The starting design is an antibody Fv, a heavy and a light variable domain, with no well-defined position on its target, a biotin/lipoyl-binding protein from Desulfuromonas acetexigens. All structures and effects on binding described here are computational predictions, with no experimental measurements behind them.

Target sequence: MTGATLFRQVGAPMPGKIFKLLVNVGDEVKAGETLLSTEAMKMETNVKAKEDGVVKEVLFKEGDQVQQGDLLVLLG

Starting design: VH: QVQLVQSGAEVKKPGSSVKVSCKASGYTSTPYNIHWVRQAPGQGLEWMGVINISDGSTDYNQRFKGRVTITADESTSTAYMELSSLRSEDTAVYYCARELEFLKVLAYWGQGTLVTVSS VL: DIVMTQTPLSLSVTPGQPASISCRSSRSALDSDGLNNLHWYLQKPGQSPQLLIYKASNPLIGVPDRFSGSGSGTDFTLKISRVEAEDVGVYYCSQFYDSQTTFGQGTKLEIK

Residues are numbered sequentially along each chain, without a standard antibody scheme. Those marked heavy or light belong to the binder, and all others to the target. Each mutant is made from the best design so far, initially the starting design, and compared with it.

The first mutant carries light L60->G in CDR-L2, where the leucine has no assignable partner because the starting pose is uncertain. Predicted affinity is lower. The mutant's placement is also uncertain, so contacts offer no explanation, although glycine removes a hydrophobic side chain and may loosen the loop.

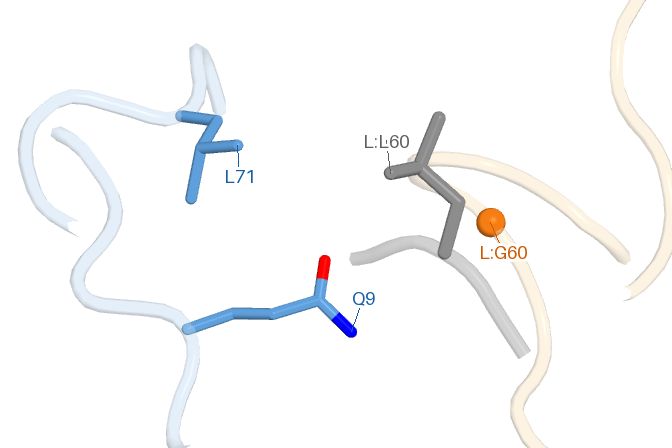
Light L60->G near target Q9 and L71, with the old side chain gray, the new one orange and target residues blue, as in all the close-ups. Dashes in these pictures mark polar contacts in a single prediction; the text follows the consensus of the predictions, so the two can differ.

Light L60->D gives the same position a negative charge. This mutant is predicted to bind worse, again without settling on the target. Since both glycine and aspartate fall short, the leucine's nonpolar bulk or shape may be useful here.

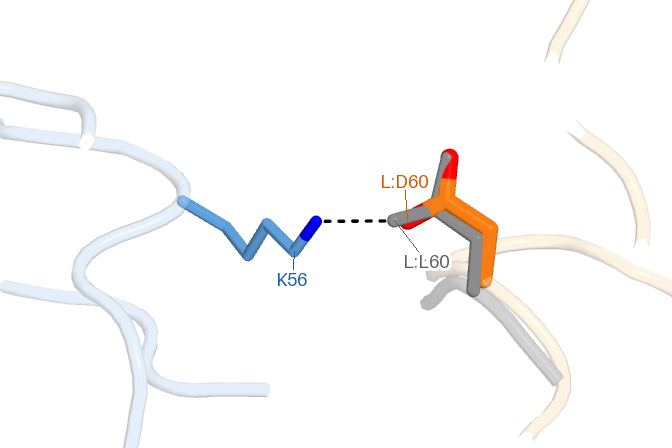
Light L60->D near target K56, with the old binder laid onto the new pose.

The next mutant combines heavy F102->D in CDR-H3, light L35->Y in CDR-L1 and light L60->H, replacing three hydrophobic residues whose partners are unknown. Together they are expected to reduce affinity. No reliable interface emerges, and the loss cannot be assigned to any one substitution.

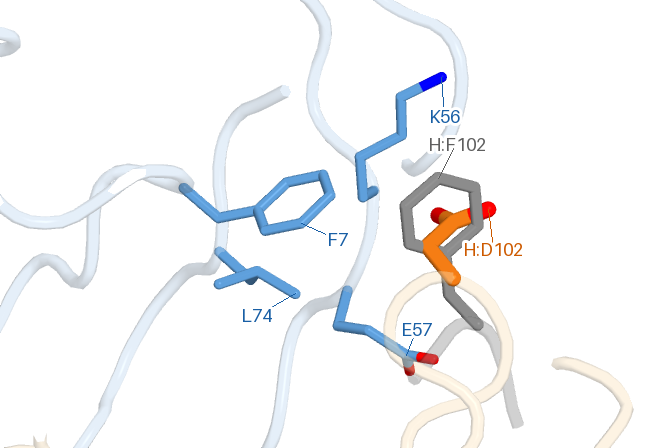
Heavy F102->D with target F7, K56, E57 and L74.

Tyrosine is introduced at three sites through heavy S29->Y in CDR-H1 and heavy F102->Y and heavy L103->Y in CDR-H3, none of which has established contacts. Predicted binding is weaker. Tyrosine is common in antibody interfaces, but this set leaves the pose unresolved and its members' separate effects unknown.

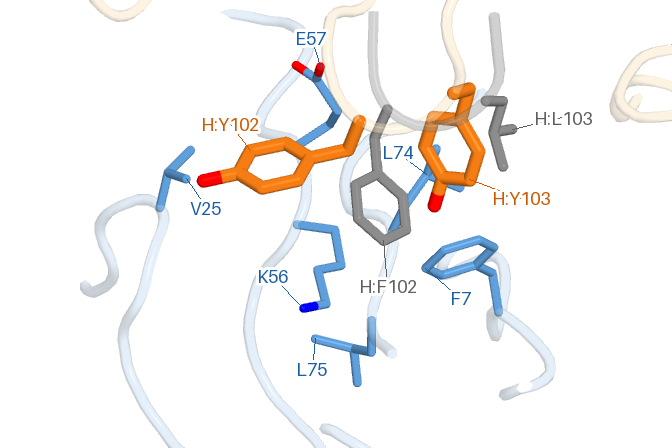
Heavy F102->Y and heavy L103->Y with target F7, V25, K56, E57, L74 and L75.

Light I61->M exchanges a branched CDR-L2 residue, so far without a defined partner, for a more flexible hydrophobic one. Predicted affinity is about the same, and the substitution is not kept. The methionine rests against target Q9 and G11, and its backbone hydrogen-bonds to Q9. That bond needs no particular side chain, which may help explain why the exchange is tolerated.

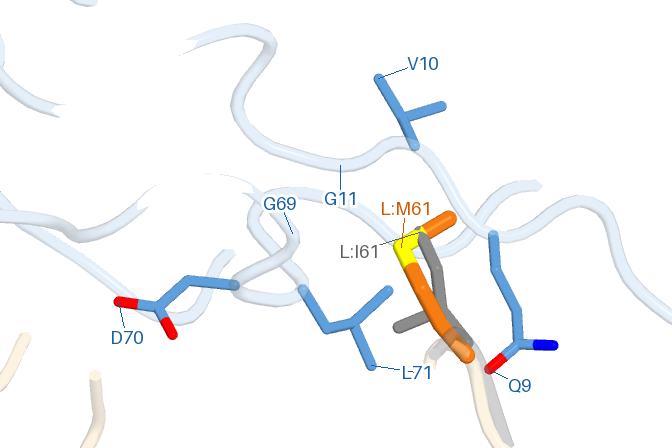
Light I61->M with target Q9, V10, G11, G69, D70 and L71.

In CDR-H3, heavy L100->F puts an aromatic ring in place of a leucine with no known contacts. The mutant is predicted to bind worse. Its orientation remains uncertain, so a poor fit of the larger ring is only a possibility.

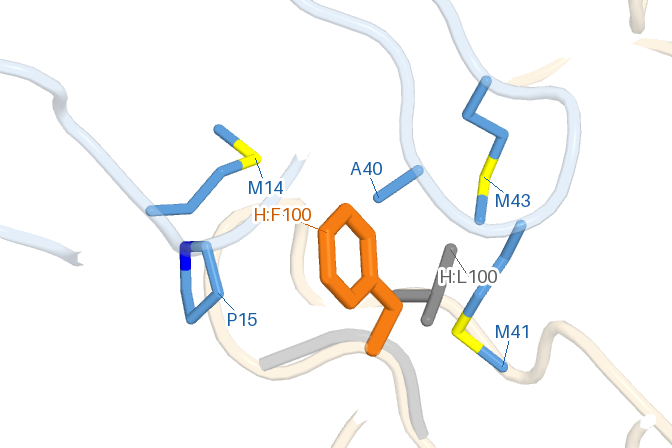
Heavy L100->F near target M14, P15, A40, M41 and M43, with the old binder laid onto the new pose.

Light L35->T makes a CDR-L1 position smaller and more polar, the leucine having no identified partner. Little change in affinity is expected, and the starting design is retained. The complex is still poorly defined, but the result suggests that leucine is not essential here.

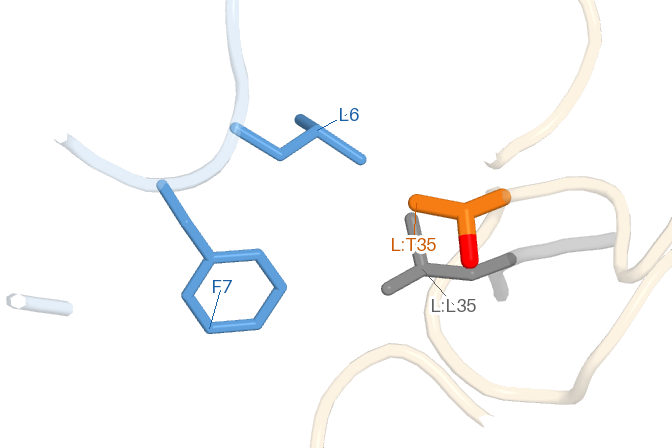
Light L35->T with target L6 and F7.

Heavy E101->P removes a charge and constrains the CDR-H3 backbone at a glutamate whose contacts are undetermined. Predicted binding is essentially unchanged, so the proline is not adopted. It only grazes target E57, and any relief from removing an acid near that glutamate brings no evident net gain.

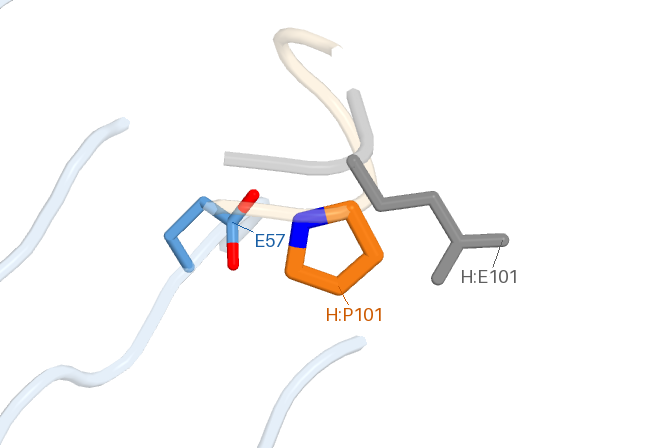
Heavy E101->P with target E57.

Heavy S29->T adds a methyl group to a CDR-H1 serine with no assigned contact. The mutant is predicted to bind about as well as the starting design and is set aside. The threonine makes no persistent contact with the target, consistent with its lack of effect.

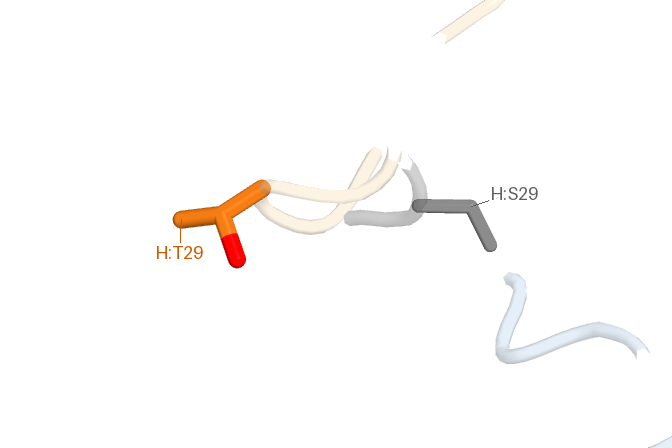
Heavy S29->T, with the old binder laid onto the new pose and no target residue close enough to draw.

Next door, heavy T28->L replaces a threonine, likewise without a known partner, with a larger nonpolar residue. Predicted affinity stays much the same, and the substitution is dropped. The leucine merely brushes target K61, probably burying too little surface to matter.

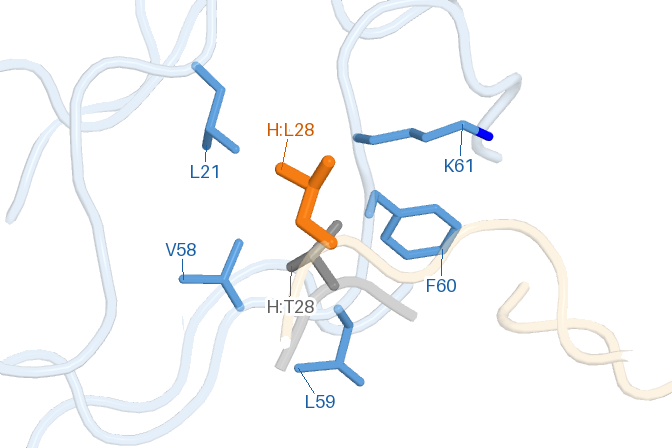
Heavy T28->L with target L21, V58, L59, F60 and K61.

Heavy L103->R brings a long, positively charged side chain to CDR-H3, where the leucine's contacts are unresolved. It is expected to reduce affinity. No dependable pose accounts for this, though a preference for a nonpolar residue would fit both this result and the earlier mutant with tyrosine here.

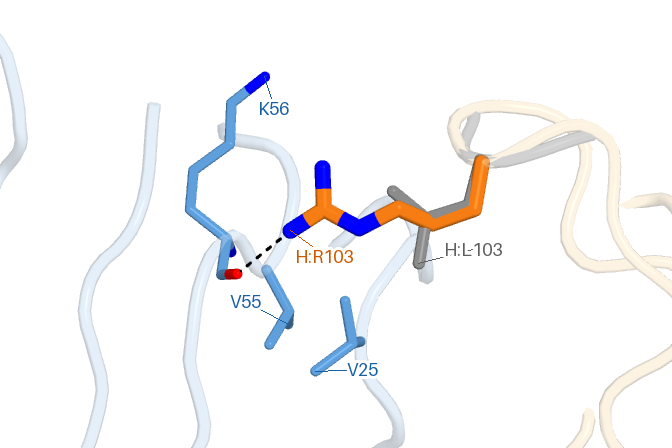
Heavy L103->R near target V25, V55 and K56, with the old binder laid onto the new pose.

Heavy L100->D tests a short acid in place of another CDR-H3 leucine without defined contacts. Predicted binding is weaker, and the binder remains unsettled. As phenylalanine also loses ground here, the position may need both the size and the nonpolar character of leucine.

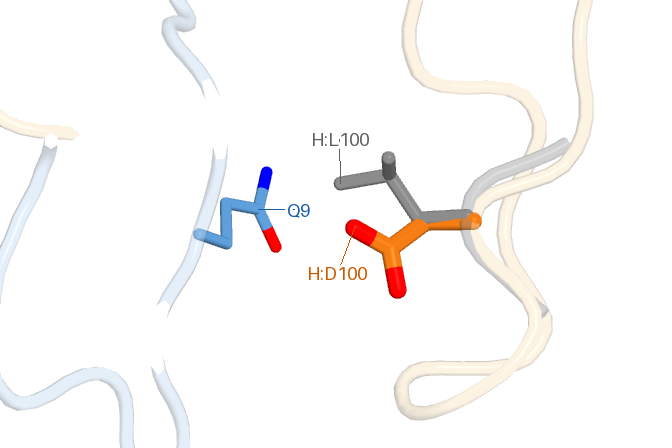
Heavy L100->D near target Q9, with the old binder laid onto the new pose.

Light L35->N places an amide in CDR-L1, at the leucine that still has no identified partner. This mutant is predicted to bind better and becomes the best design so far. It adopts a defined pose in which the asparagine lies against target A4 and F7 and hydrogen-bonds to the backbone of T5. An exposed loop backbone offers polar groups that leucine cannot satisfy. Threonine gave no gain, so the reach and geometry of the amide probably matter more than polarity alone.

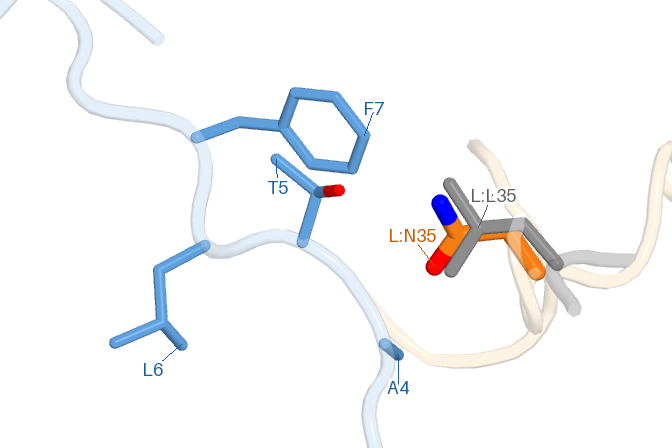
Light L35->N with target A4, T5, L6 and F7.

On this background, light I61->Q replaces an isoleucine that packs against target Q9 and L71 and hydrogen-bonds to Q9 through its backbone. Predicted affinity is far lower, and the defined pose is lost. Methionine was tolerated in the starting design, whereas the similarly sized glutamine is polar. The likely requirement is therefore a hydrophobic side chain beside target L71, which may also hold the backbone in place for its hydrogen bond.

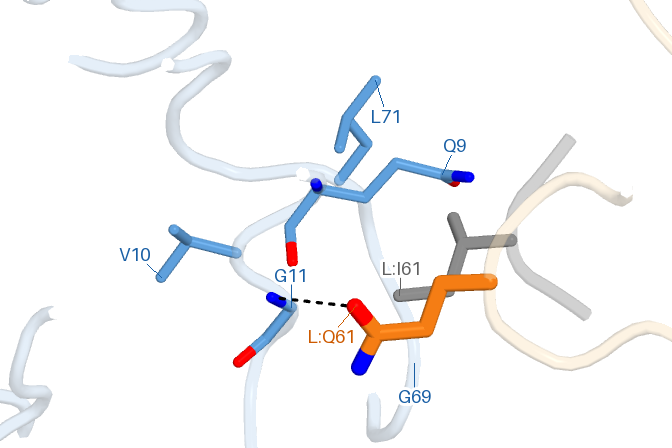
Light I61->Q with target Q9, V10, G11, G69 and L71.

Light Y54->F removes the hydroxyl from a framework tyrosine that lies against target F7 and Q9. The substitution is expected to enhance affinity greatly and is carried forward with light N35. The phenylalanine touches the same two residues, so the contacts alone do not explain the gain. One plausible reason is that the hydroxyl was costly to bury without a good hydrogen-bonding partner.

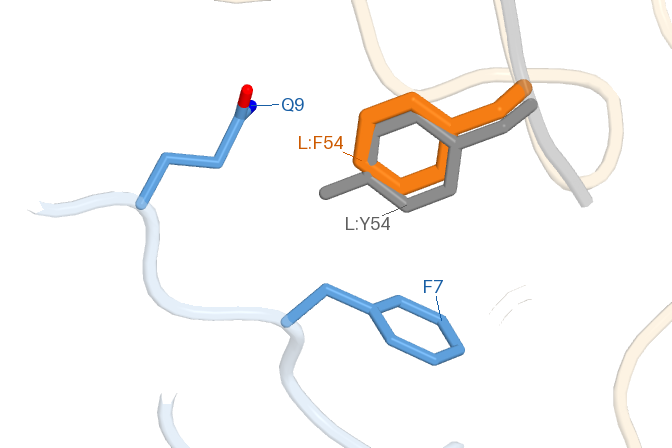
Light Y54->F with target F7 and Q9.

Heavy F102->P, heavy Y108->F and light N58->Y are then made together. Beforehand, heavy F102 contacts target F7, K56, L74 and G76, heavy Y108 in CDR-H3 rests on L59, and light N58 in CDR-L2 touches F7. Predicted binding is stronger, and all three enter the best design so far.

Heavy P102 keeps only the contacts with target K56 and L74, while heavy F108 stays on L59. Light Y58 packs against both L6 and F7 and hydrogen-bonds to the F7 backbone. Elsewhere, light D33 gains a backbone-to-backbone hydrogen bond with T5, heavy Q1 trades its backbone bond with Q65 for packing on D70, and heavy V2 leaves L59. Heavy E101 loses its backbone hydrogen bond to E57 and sits close to that like charge. A firmer hold on the target's N-terminal loop or a stiffer CDR-H3 could outweigh these losses, but no substitution can be credited individually.

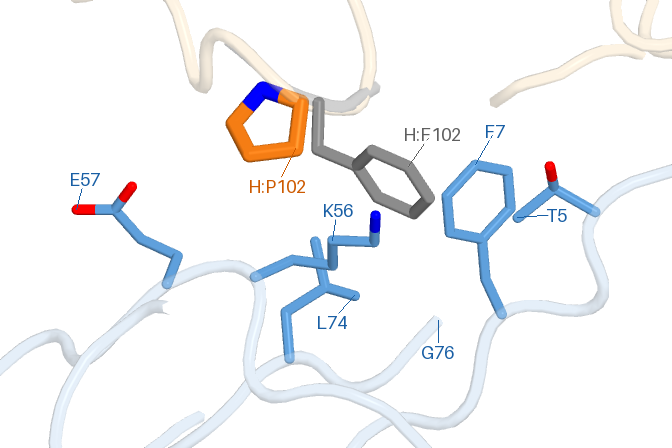
Heavy F102->P with target T5, F7, K56, E57, L74 and G76.

Light L60->I shifts the branch point of a leucine that only skims target Q9. The mutant is predicted to bind worse. The isoleucine makes slight contact with Q9 and L71, and light F54 picks up contact with F7, but light Y58 loses its packing on L6 and its hydrogen bond to the F7 backbone. Given that glycine and aspartate were also unfavorable, leucine probably helps shape CDR-L2 for its neighbors.

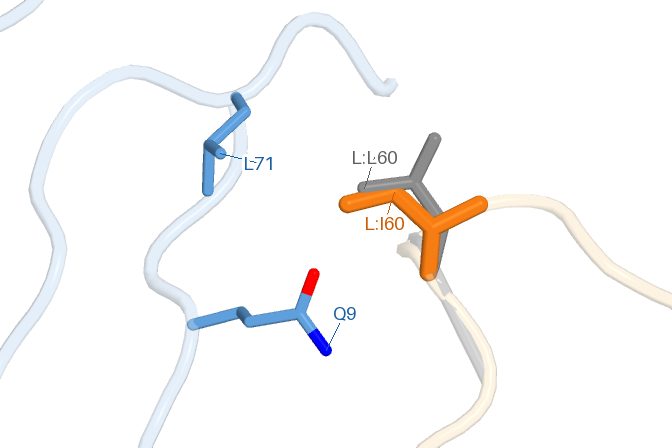
Light L60->I with target Q9 and L71.

Light D33->F substitutes a large hydrophobic ring for a CDR-L1 aspartate whose backbone hydrogen-bonds to that of target T5. Predicted affinity is much lower, and the binder no longer has a clear position. Although the bond involves only backbone atoms, the aspartate may stabilize the loop conformation that presents them, or the ring may simply not fit.

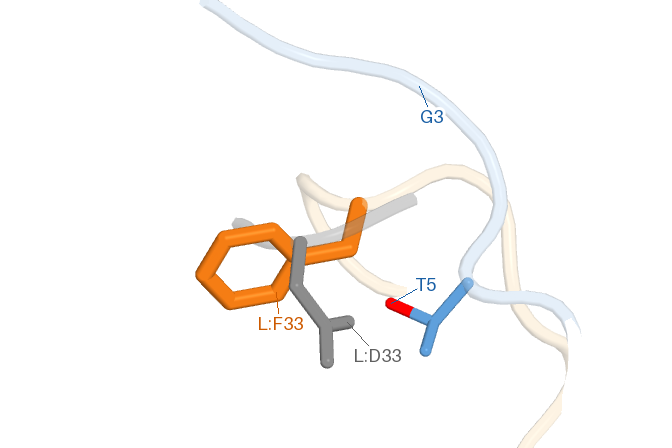
Light D33->F with target G3 and T5.

The best design overall carries light L35->N, light Y54->F, light N58->Y, heavy F102->P and heavy Y108->F. It has a confidently modelled interface and is predicted to bind far better than the starting design.

Final design: VH: QVQLVQSGAEVKKPGSSVKVSCKASGYTSTPYNIHWVRQAPGQGLEWMGVINISDGSTDYNQRFKGRVTITADESTSTAYMELSSLRSEDTAVYYCARELEPLKVLAFWGQGTLVTVSS VL: DIVMTQTPLSLSVTPGQPASISCRSSRSALDSDGNNNLHWYLQKPGQSPQLLIFKASYPLIGVPDRFSGSGSGTDFTLKISRVEAEDVGVYYCSQFYDSQTTFGQGTKLEIK

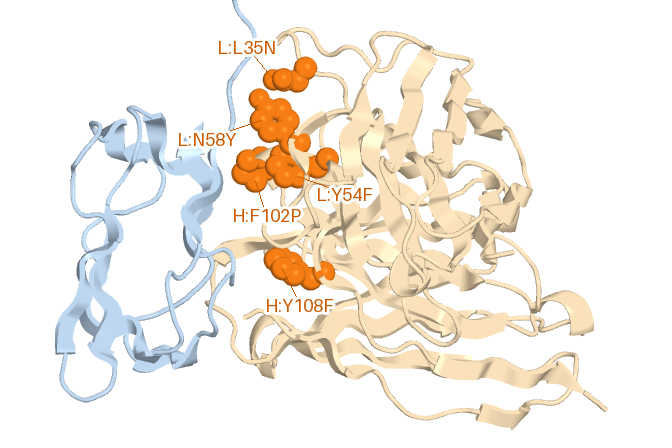
The final complex, with the target pale blue, the binder pale orange and side chains that differ from the starting design as orange spheres.

The predictions favor a binder that combines hydrogen bonds to the target's N-terminal loop with nonpolar packing around it. Target T5 offers its backbone to the amide of light N35 and the backbone of light D33. Target F7 is contacted by light K55, heavy L103 and light Y58, whose ring also covers L6 and whose side chain bonds to the F7 backbone. On the adjoining strand, Q9 bonds to the backbones of light P59 and light I61 and packs against light F54, where a ring without a hydroxyl is strongly preferred. Light position 61 needs a hydrophobic side chain to meet target L71.

CDR-H3 supplies the rest of the core. Heavy P102 and heavy L103 cover target L74, heavy F108 lies on L59, and E57 forms a salt bridge with heavy R98 while packing against heavy L100. The proline and phenylalanine are supported only as part of a combination. Heavy E101 remains close to the like charge of E57, although replacing it with proline did not help the starting design.

The predictions argue against glutamine at light 61, a bulky ring at light 33, a ring or an acid at heavy 100, and arginine at heavy 103. They also favor keeping leucine at light 60, where even isoleucine is expected to weaken binding despite how little the position touches the target.